Mutating a Minibinder Against a Bacterial Nucleotidyltransferase Family Protein

The target was a bacterial protein of the nucleotidyltransferase family, or possibly one domain of it. Its site extended from a helical patch bearing tryptophan and tyrosine across strands and loops with mixed charged and nonpolar side chains. All structures and changes in binding described here came from a computational model that assessed predicted interfaces, and none was measured.

Target sequence: MKIDWEHIDIRELAAIVSEKLNENGIDAVLVGGACVSIYTKNKYLSSDLDFVTHAAIREVAAAMSGLGFKRETSRHFIRKDCQFFIEFVAPPAAIGDEPIKNFTKLKTKSGKVVMFTPTDTVKDRLAAYYYWKDPQALEQALMVARDQKVNISVIKRWSAKEGHKEKCKAFLDRLSL

Starting binder sequence: MVFTEEQREKIREALRNLPNPAAQYRAIQEILGGEPLTDEEIEEVQELYREYREELEERFGRR

This is the structural model for those sequences.
Amino acid sequence: MKIDWEHIDIRELAAIVSEKLNENGIDAVLVGGACVSIYTKNKYLSSDLDFVTHAAIREVAAAMSGLGFKRETSRHFIRKDCQFFIEFVAPPAAIGDEPIKNFTKLKTKSGKVVMFTPTDTVKDRLAAYYYWKDPQALEQALMVARDQKVNISVIKRWSAKEGHKEKCKAFLDRLSL
Amino acid sequence: MVFTEEQREKIREALRNLPNPAAQYRAIQEILGGEPLTDEEIEEVQELYREYREELEERFGRR
Repeated sequence: MKIDWEHIDIRELAAIVSEKLNENGIDAVLVGGACVSIYTKNKYLSSDLDFVTHAAIREVAAAMSGLGFKRETSRHFIRKDCQFFIEFVAPPAAIGDEPIKNFTKLKTKSGKVVMFTPTDTVKDRLAAYYYWKDPQALEQALMVARDQKVNISVIKRWSAKEGHKEKCKAFLDRLSL
Repeated sequence: MVFTEEQREKIREALRNLPNPAAQYRAIQEILGGEPLTDEEIEEVQELYREYREELEERFGRR
């Protein structure tokens, strides 16, 4: 059956891409806004997918060509009839200087997706709020934390280490409403 | 403008090449002399980031 690229959902696209990469021996981790979209069931809509991989961009390009995606910059891939663009970035999968070692392995009918956990997705969005005063990132962190089980103790400890205890309290106060 | 043109280009590189917000902040802080960024500096960096995202969306995206 042919894939309906024009109407593809971001979760299905992530699975198809992840499965193609894996078939070609490429390990990749989904990070960023697409994780928010998946964990909130599209209450937030990302326009792209971000993957972290150790693979050389030439290997990635060969795999992505098999799905009809063409490289348009050093790391961006597009398909004319798909509304999402796909980016690949170098490791590590990290939040600040802290590399992430544990990931969610999401199983779908179209493949498996290795991605940030809900807790680490919240941390990633909170980092944008903490460092860049990004109010949309705070809203995204709240959406994930309301829709998913997250480890509040981990978030609090990490936030204190980052020097943002006050902004973490603001997030937790909003979450409790 | 808050930054020199040399600083602006180094900041653009950091925004393009560093995917996580905390790493971006630390790299840009170092470019600017190591002090915490002022609100004005944060706003200027956010504008550079919006310009970058707009270029990508015009080039590749459907909106």

The binder had 63 residues and three helices. Its second helix, the following loop and the start of its third helix surrounded target Trp132, while the far end of the third helix lay against target His76, Ile78 and Phe85. Each round mutated the current lead, meaning the best design so far.

1. Pro21Met, in the binder's second helix, was far inferior to the starting design by the score. Proline had rested against target Ala127 and Ala128. Methionine kept Ala128 and the backbone hydrogen bond to target Trp132, but exchanged the Ala127 contact for packing on Trp132. A flexible chain may have served less well than a rigid ring at the start of this helix. The starting design remained the current lead.

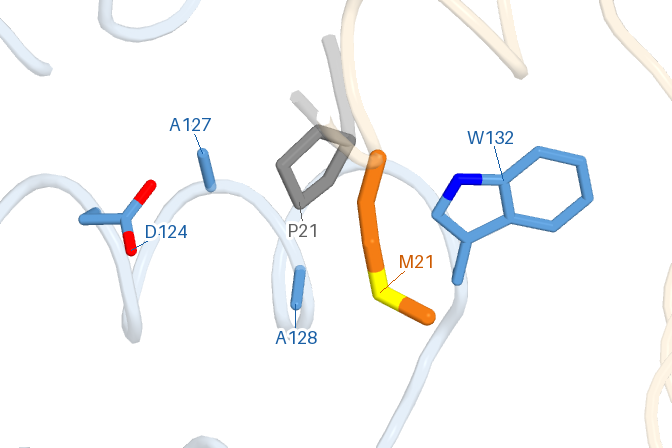
Pro21Met is shown with the old side chain in gray, the new one in orange, and target Asp124, Ala127, Ala128 and Trp132 in blue. Each close-up shows one of several predicted models, with close polar atoms joined by dashes; the text counts only contacts that most of the models share.

2. Pro21Tyr with Tyr25Met came out far behind in the prediction and was dropped. Binder Tyr25 had lain against target Tyr131 and Trp132, close to the alanines covered by binder Pro21. The variant could not be placed reliably on the target, so its contacts were unknown and neither mutation could be blamed alone.

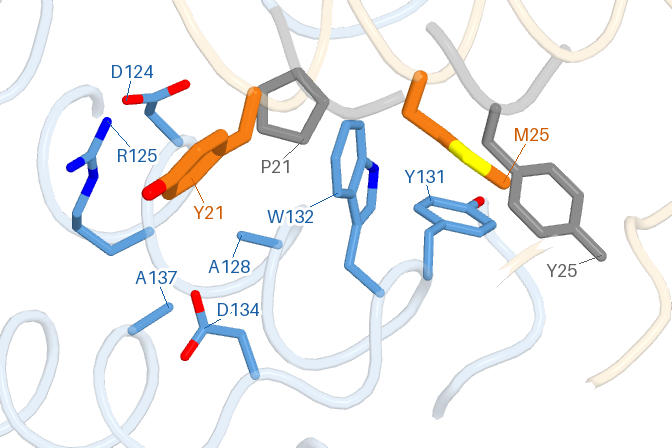
Pro21Tyr and Tyr25Met are shown near target Ala128, Tyr131 and Trp132.

3. Pro21Trp with Tyr25Ala was expected to reduce affinity greatly. Again, no dependable binding arrangement emerged. Removing the aromatic ring at position 25 while adding bulk at 21 plausibly disrupted the fit around target Tyr131 and Trp132, and the pair was discarded.

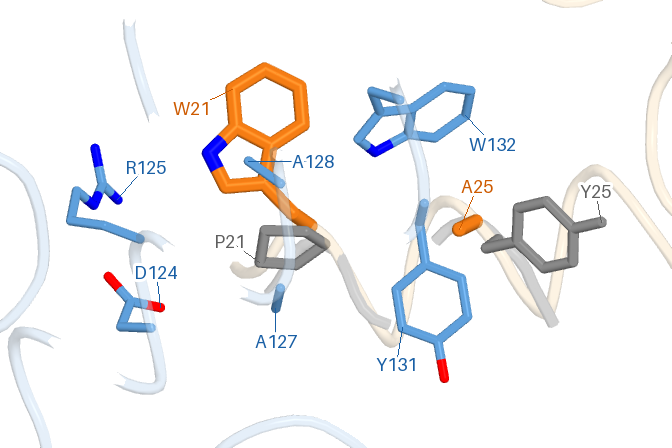
Pro21Trp and Tyr25Ala appear beside target Ala127, Ala128, Tyr131 and Trp132.

4. The Ala22Phe variant was predicted to bind more weakly and was not kept. In the second helix, alanine had touched target Tyr131, and phenylalanine also reached target Gly96 and Asp97. However, binder Asn20 lost its packing on target Ile95 and its hydrogen bond to the Gly96 backbone. The large ring probably made its contacts at a neighbor's expense.

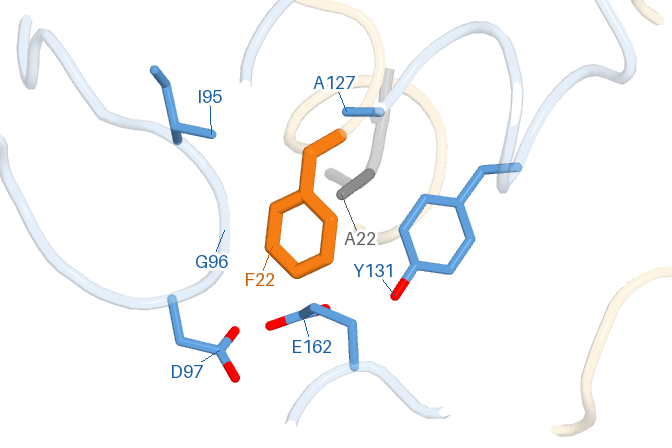
Ala22Phe is shown with target Ile95, Gly96, Asp97 and Tyr131.

5. Arg16Gln, in the first helix, left predicted binding essentially unchanged. Both residues made a backbone hydrogen bond to target Arg75, and a bond made by the main chain can survive a change of side chain. Binder Arg62 gained a contact with target Phe85 without evident benefit, and the current lead stood.

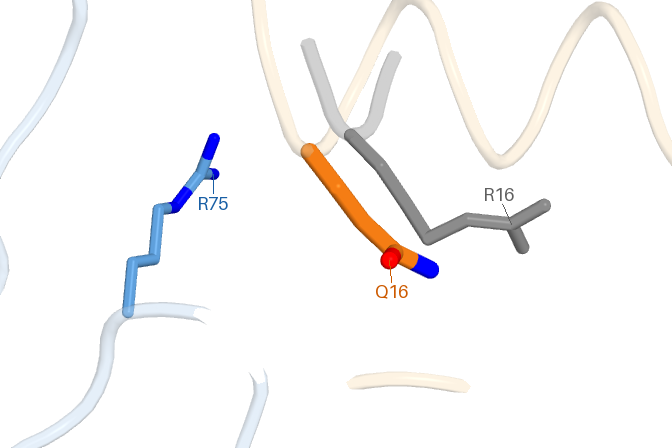
Arg16Gln is shown next to target Arg75.

6. Arg26Lys, in the second helix, came out about level in the prediction. Lysine preserved the salt bridges to target Asp97 and Glu162 but lost the hydrogen bond to target Tyr131, suggesting that positive charge mattered most here. Elsewhere, binder Arg16 lost its bond to target Arg75, while binder Arg62 gained one to the backbone of target Phe84. Arg26 was retained.

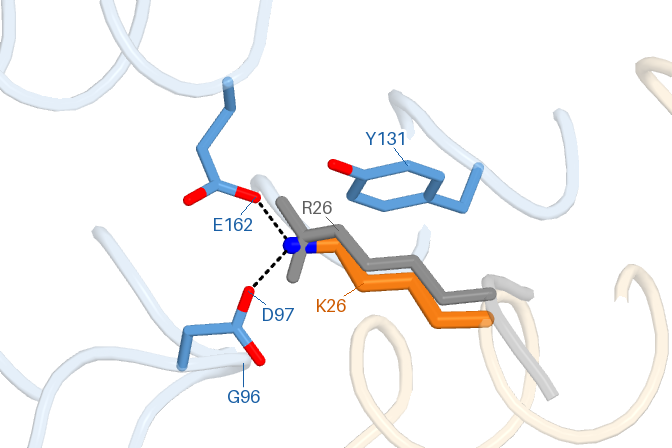
Arg26Lys appears among target Asp97, Tyr131 and Glu162.

7. Pro21Phe with Ala22Ser roughly equaled the current lead by the score and was not adopted. Phenylalanine kept proline's contacts, including target Ala127, and added packing on target Trp132. Serine touched target Gly96 as well as Tyr131, while binder Asn20 lost contact with target Ile95. Position 21 could therefore hold a large residue, at least alongside Ser22. Keeping the Ala127 contact may have distinguished phenylalanine from methionine.

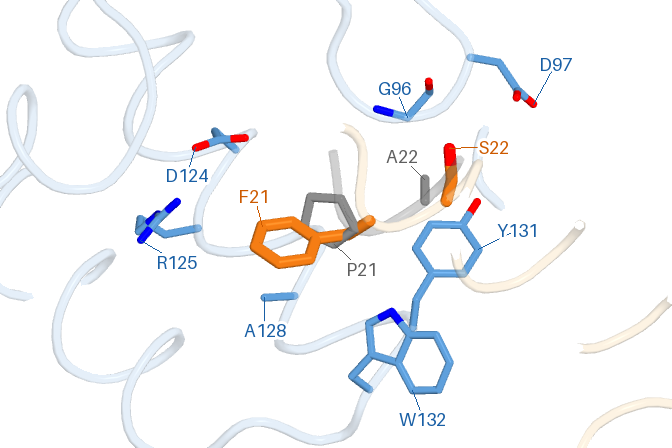
Pro21Phe and Ala22Ser are shown with target Gly96, Ala128, Tyr131 and Trp132.

8. Ile28Glu with Arg62Pro sharply reduced predicted binding and was rejected. Ile28, in the second helix, had pressed against target Trp132, whereas Arg62, in the binder's tail, only grazed target Lys80, Cys82 and Gln83. The variant had no trustworthy placement. Burying a carboxylate against tryptophan seemed the likelier cause, although the two mutations were not separated.

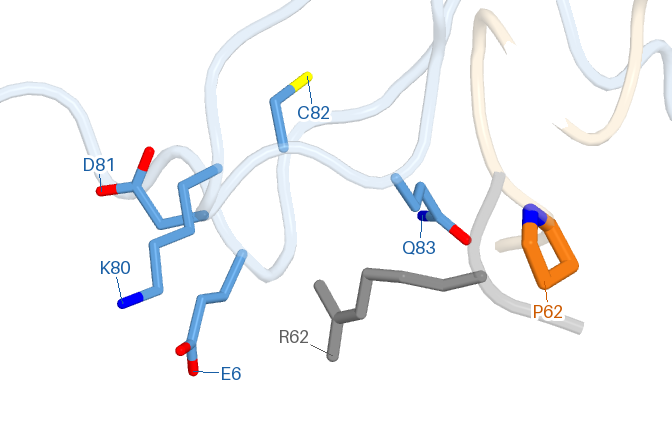
Arg62Pro is shown near target Lys80, Cys82 and Gln83, with the variant superimposed on the earlier design's pose.

9. Tyr25Phe was inferior by the score, so tyrosine stayed. The ring still lay against target Tyr131 and Trp132, and the only contact lost was between binder Asn20 and target Ile95. The hydroxyl group appeared to matter, but the contacts did not reveal why.

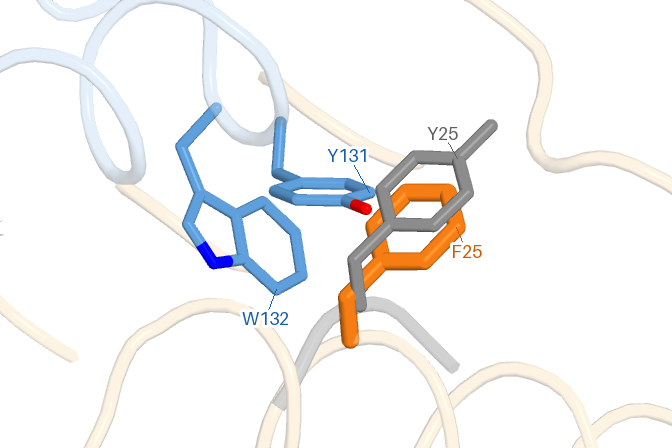
Tyr25Phe is shown beside target Tyr131 and Trp132.

10. Phe60Leu, near the end of the third helix, improved predicted binding and gave the new lead. Leucine touched the same target residues as phenylalanine: Glu72, His76, Ile78 and Phe85. The smaller, branched side chain may have fitted this surface more comfortably, though the contacts alone did not explain the gain.

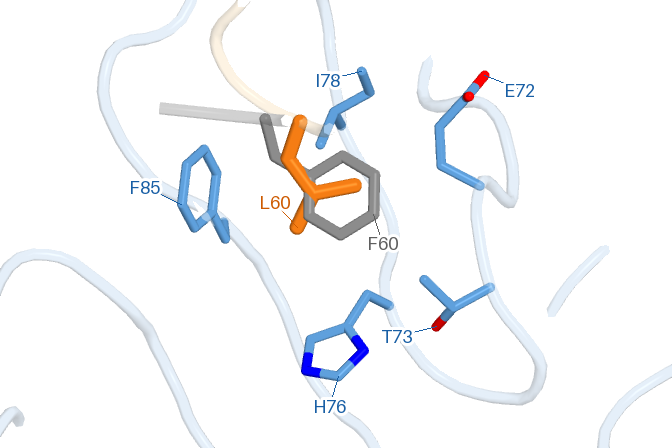
Phe60Leu appears with target Glu72, His76, Ile78 and Phe85.

11. Asp39Glu with Ile42Leu, early in the third helix, fell behind the Leu60 lead in the prediction. Position 39 kept its salt bridge to target Lys133, position 42 kept its contact with target Trp132, and both now packed against Lys133. Added contact thus brought no advantage, and the cause of the decline was unclear. Neither mutation was carried forward.

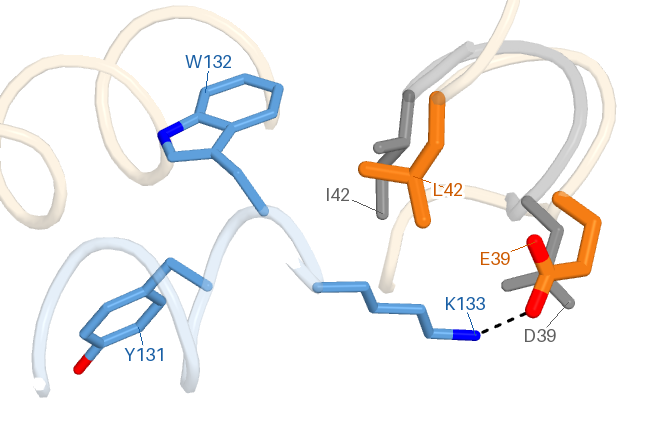
Asp39Glu and Ile42Leu are shown near target Tyr131, Trp132 and Lys133.

12. Ile28Met was expected to reduce affinity and was set aside. Methionine still met target Trp132, and binder Gln24 gained a contact with the same residue. Isoleucine has fewer rotatable bonds, so it may have supplied nonpolar packing at a lower cost in flexibility.

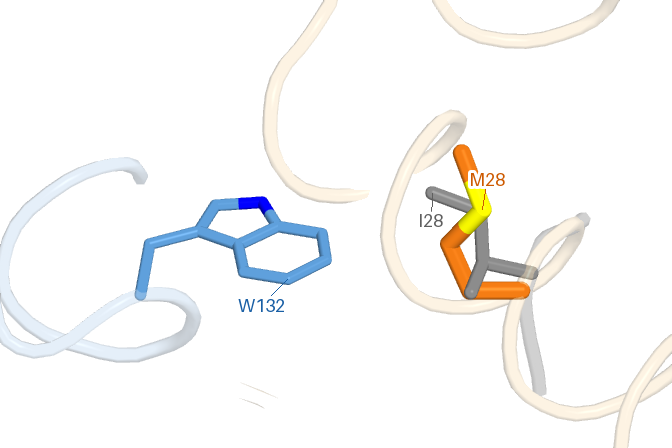
Ile28Met is shown against target Trp132.

13. With Gln46Asn, in the third helix, the binder was predicted to bind more tightly. Both amides formed a hydrogen bond to the backbone of target Trp132. Asparagine is one methylene shorter and may have made that bond with better geometry or less loss of motion. Asn46 joined Leu60 in the current lead.

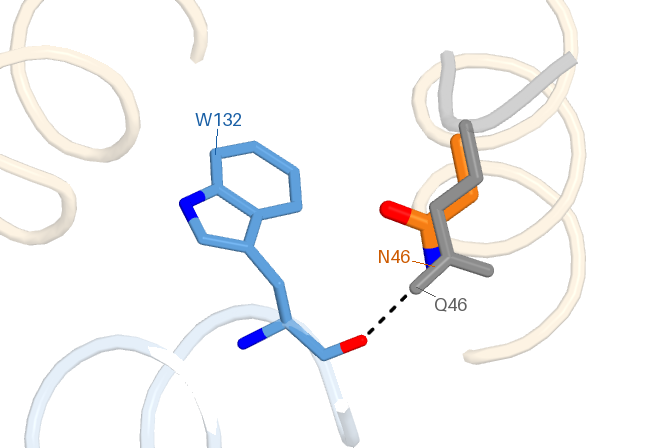
Gln46Asn appears beside target Trp132.

14. Tyr52Arg with Arg59Tyr, both in the third helix, was far inferior by the score and was abandoned. In the current lead, Tyr52 only brushed target Arg75 and His76, and Arg59 only brushed target Glu72 and Thr73. Arg52 found no consistent partner, while Tyr59 hydrogen-bonded to Glu72 and packed against it and target Ile78. Binder Arg53 and Glu57 gained contact with target Phe85, but binder Leu60 lost Glu72 and His76. The new tyrosine may have displaced Leu60, or Arg52 may have been repelled by target Arg75.

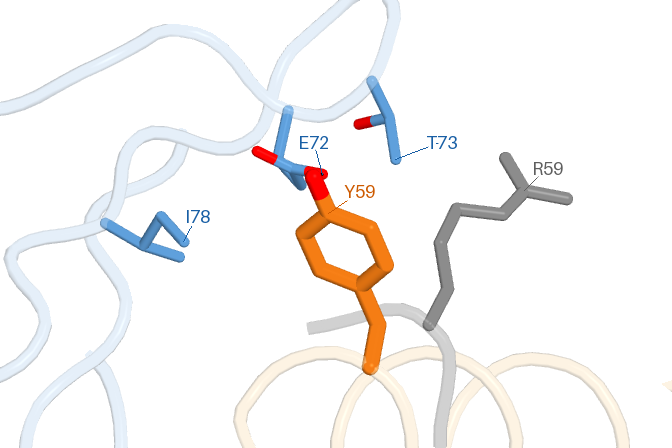
Arg59Tyr is shown with target Glu72, Thr73 and Ile78.

15. Pro19Ile with Asn20Phe, in the loop between the first two helices, came out ahead in the prediction. Isoleucine kept proline's contact with target Val89 and added target Asp50. Asn20 had been hydrogen-bonded to the backbone of target Ala94 and Gly96; phenylalanine instead settled against target Val31, Val52, Ala93 and Phe116. Farther away, binder Arg59 engaged target Glu72 and Thr73, and binder Arg62 bonded to target Ser47. Covering the nonpolar patch probably helped, but the credit belonged to the pair, and both mutations entered the current lead.

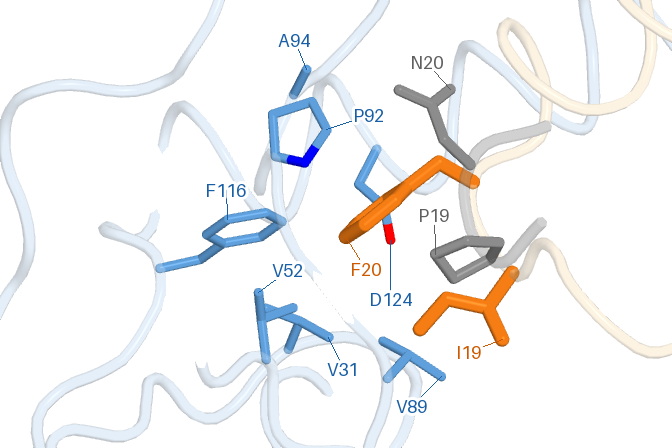
Pro19Ile and Asn20Phe appear among target Val31, Val52, Val89 and Phe116.

16. Tyr25Val with Leu56Tyr greatly reduced predicted binding, leaving the current lead in place. Val25 still touched target Tyr131 and Trp132, and Tyr56, in the third helix, kept leucine's contacts with target His76 and Phe85. Binder Gln24 gained a hydrogen bond to Trp132, but binder Pro21 lost its backbone bond to that residue, and binder Arg59 let go of target Glu72 and Thr73. Shrinking one side chain while enlarging another may have shifted the binder at both ends of the site.

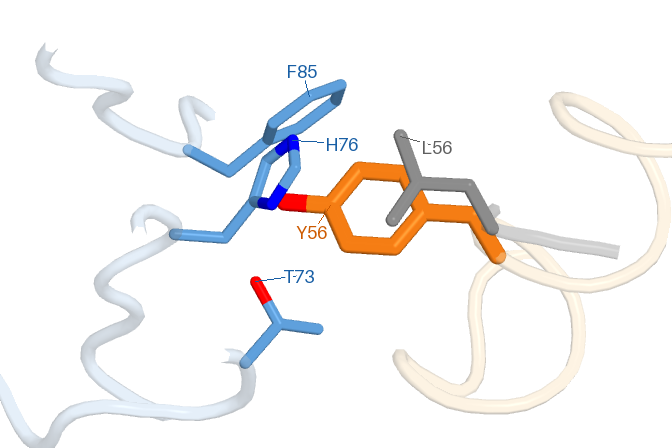
Leu56Tyr is shown near target Thr73, His76 and Phe85.

The best design was the lead from round 15, carrying Pro19Ile, Asn20Phe, Gln46Asn and Phe60Leu. It was far superior to the starting design by the score, and its interface was predicted with confidence.

Final binder sequence: MVFTEEQREKIREALRNLIFPAAQYRAIQEILGGEPLTDEEIEEVNELYREYREELEERLGRR

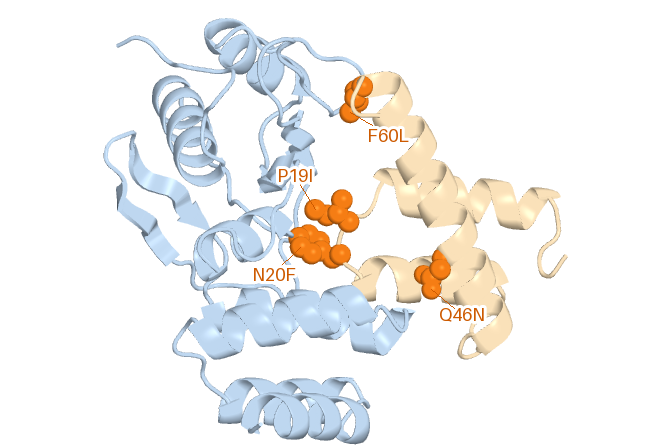
The final complex is shown with the target in pale blue, the binder in pale orange, and the side chains that differ from the start as orange spheres.

The predictions favored a binder that enclosed target Trp132, using Tyr25, nonpolar side chains at 28, 37, 42 and 45, a backbone hydrogen bond from Pro21, and a short amide at 46. Around this core, the best design kept a small residue at 22, a positive charge at 26 facing target Asp97 and Glu162, and acidic Asp39 facing target Lys133. Across the target's strands and loops, the predictions preferred the hydrophobic binder pair Ile19 and Phe20, and leucine over phenylalanine at 60, alongside the retained Leu56. They argued against replacing Tyr25, placing methionine at 21 or 28, or putting a large ring at 22. Charge at 28 and tyrosine at 56 or 59 were also suspect, although each was tried only with a second mutation.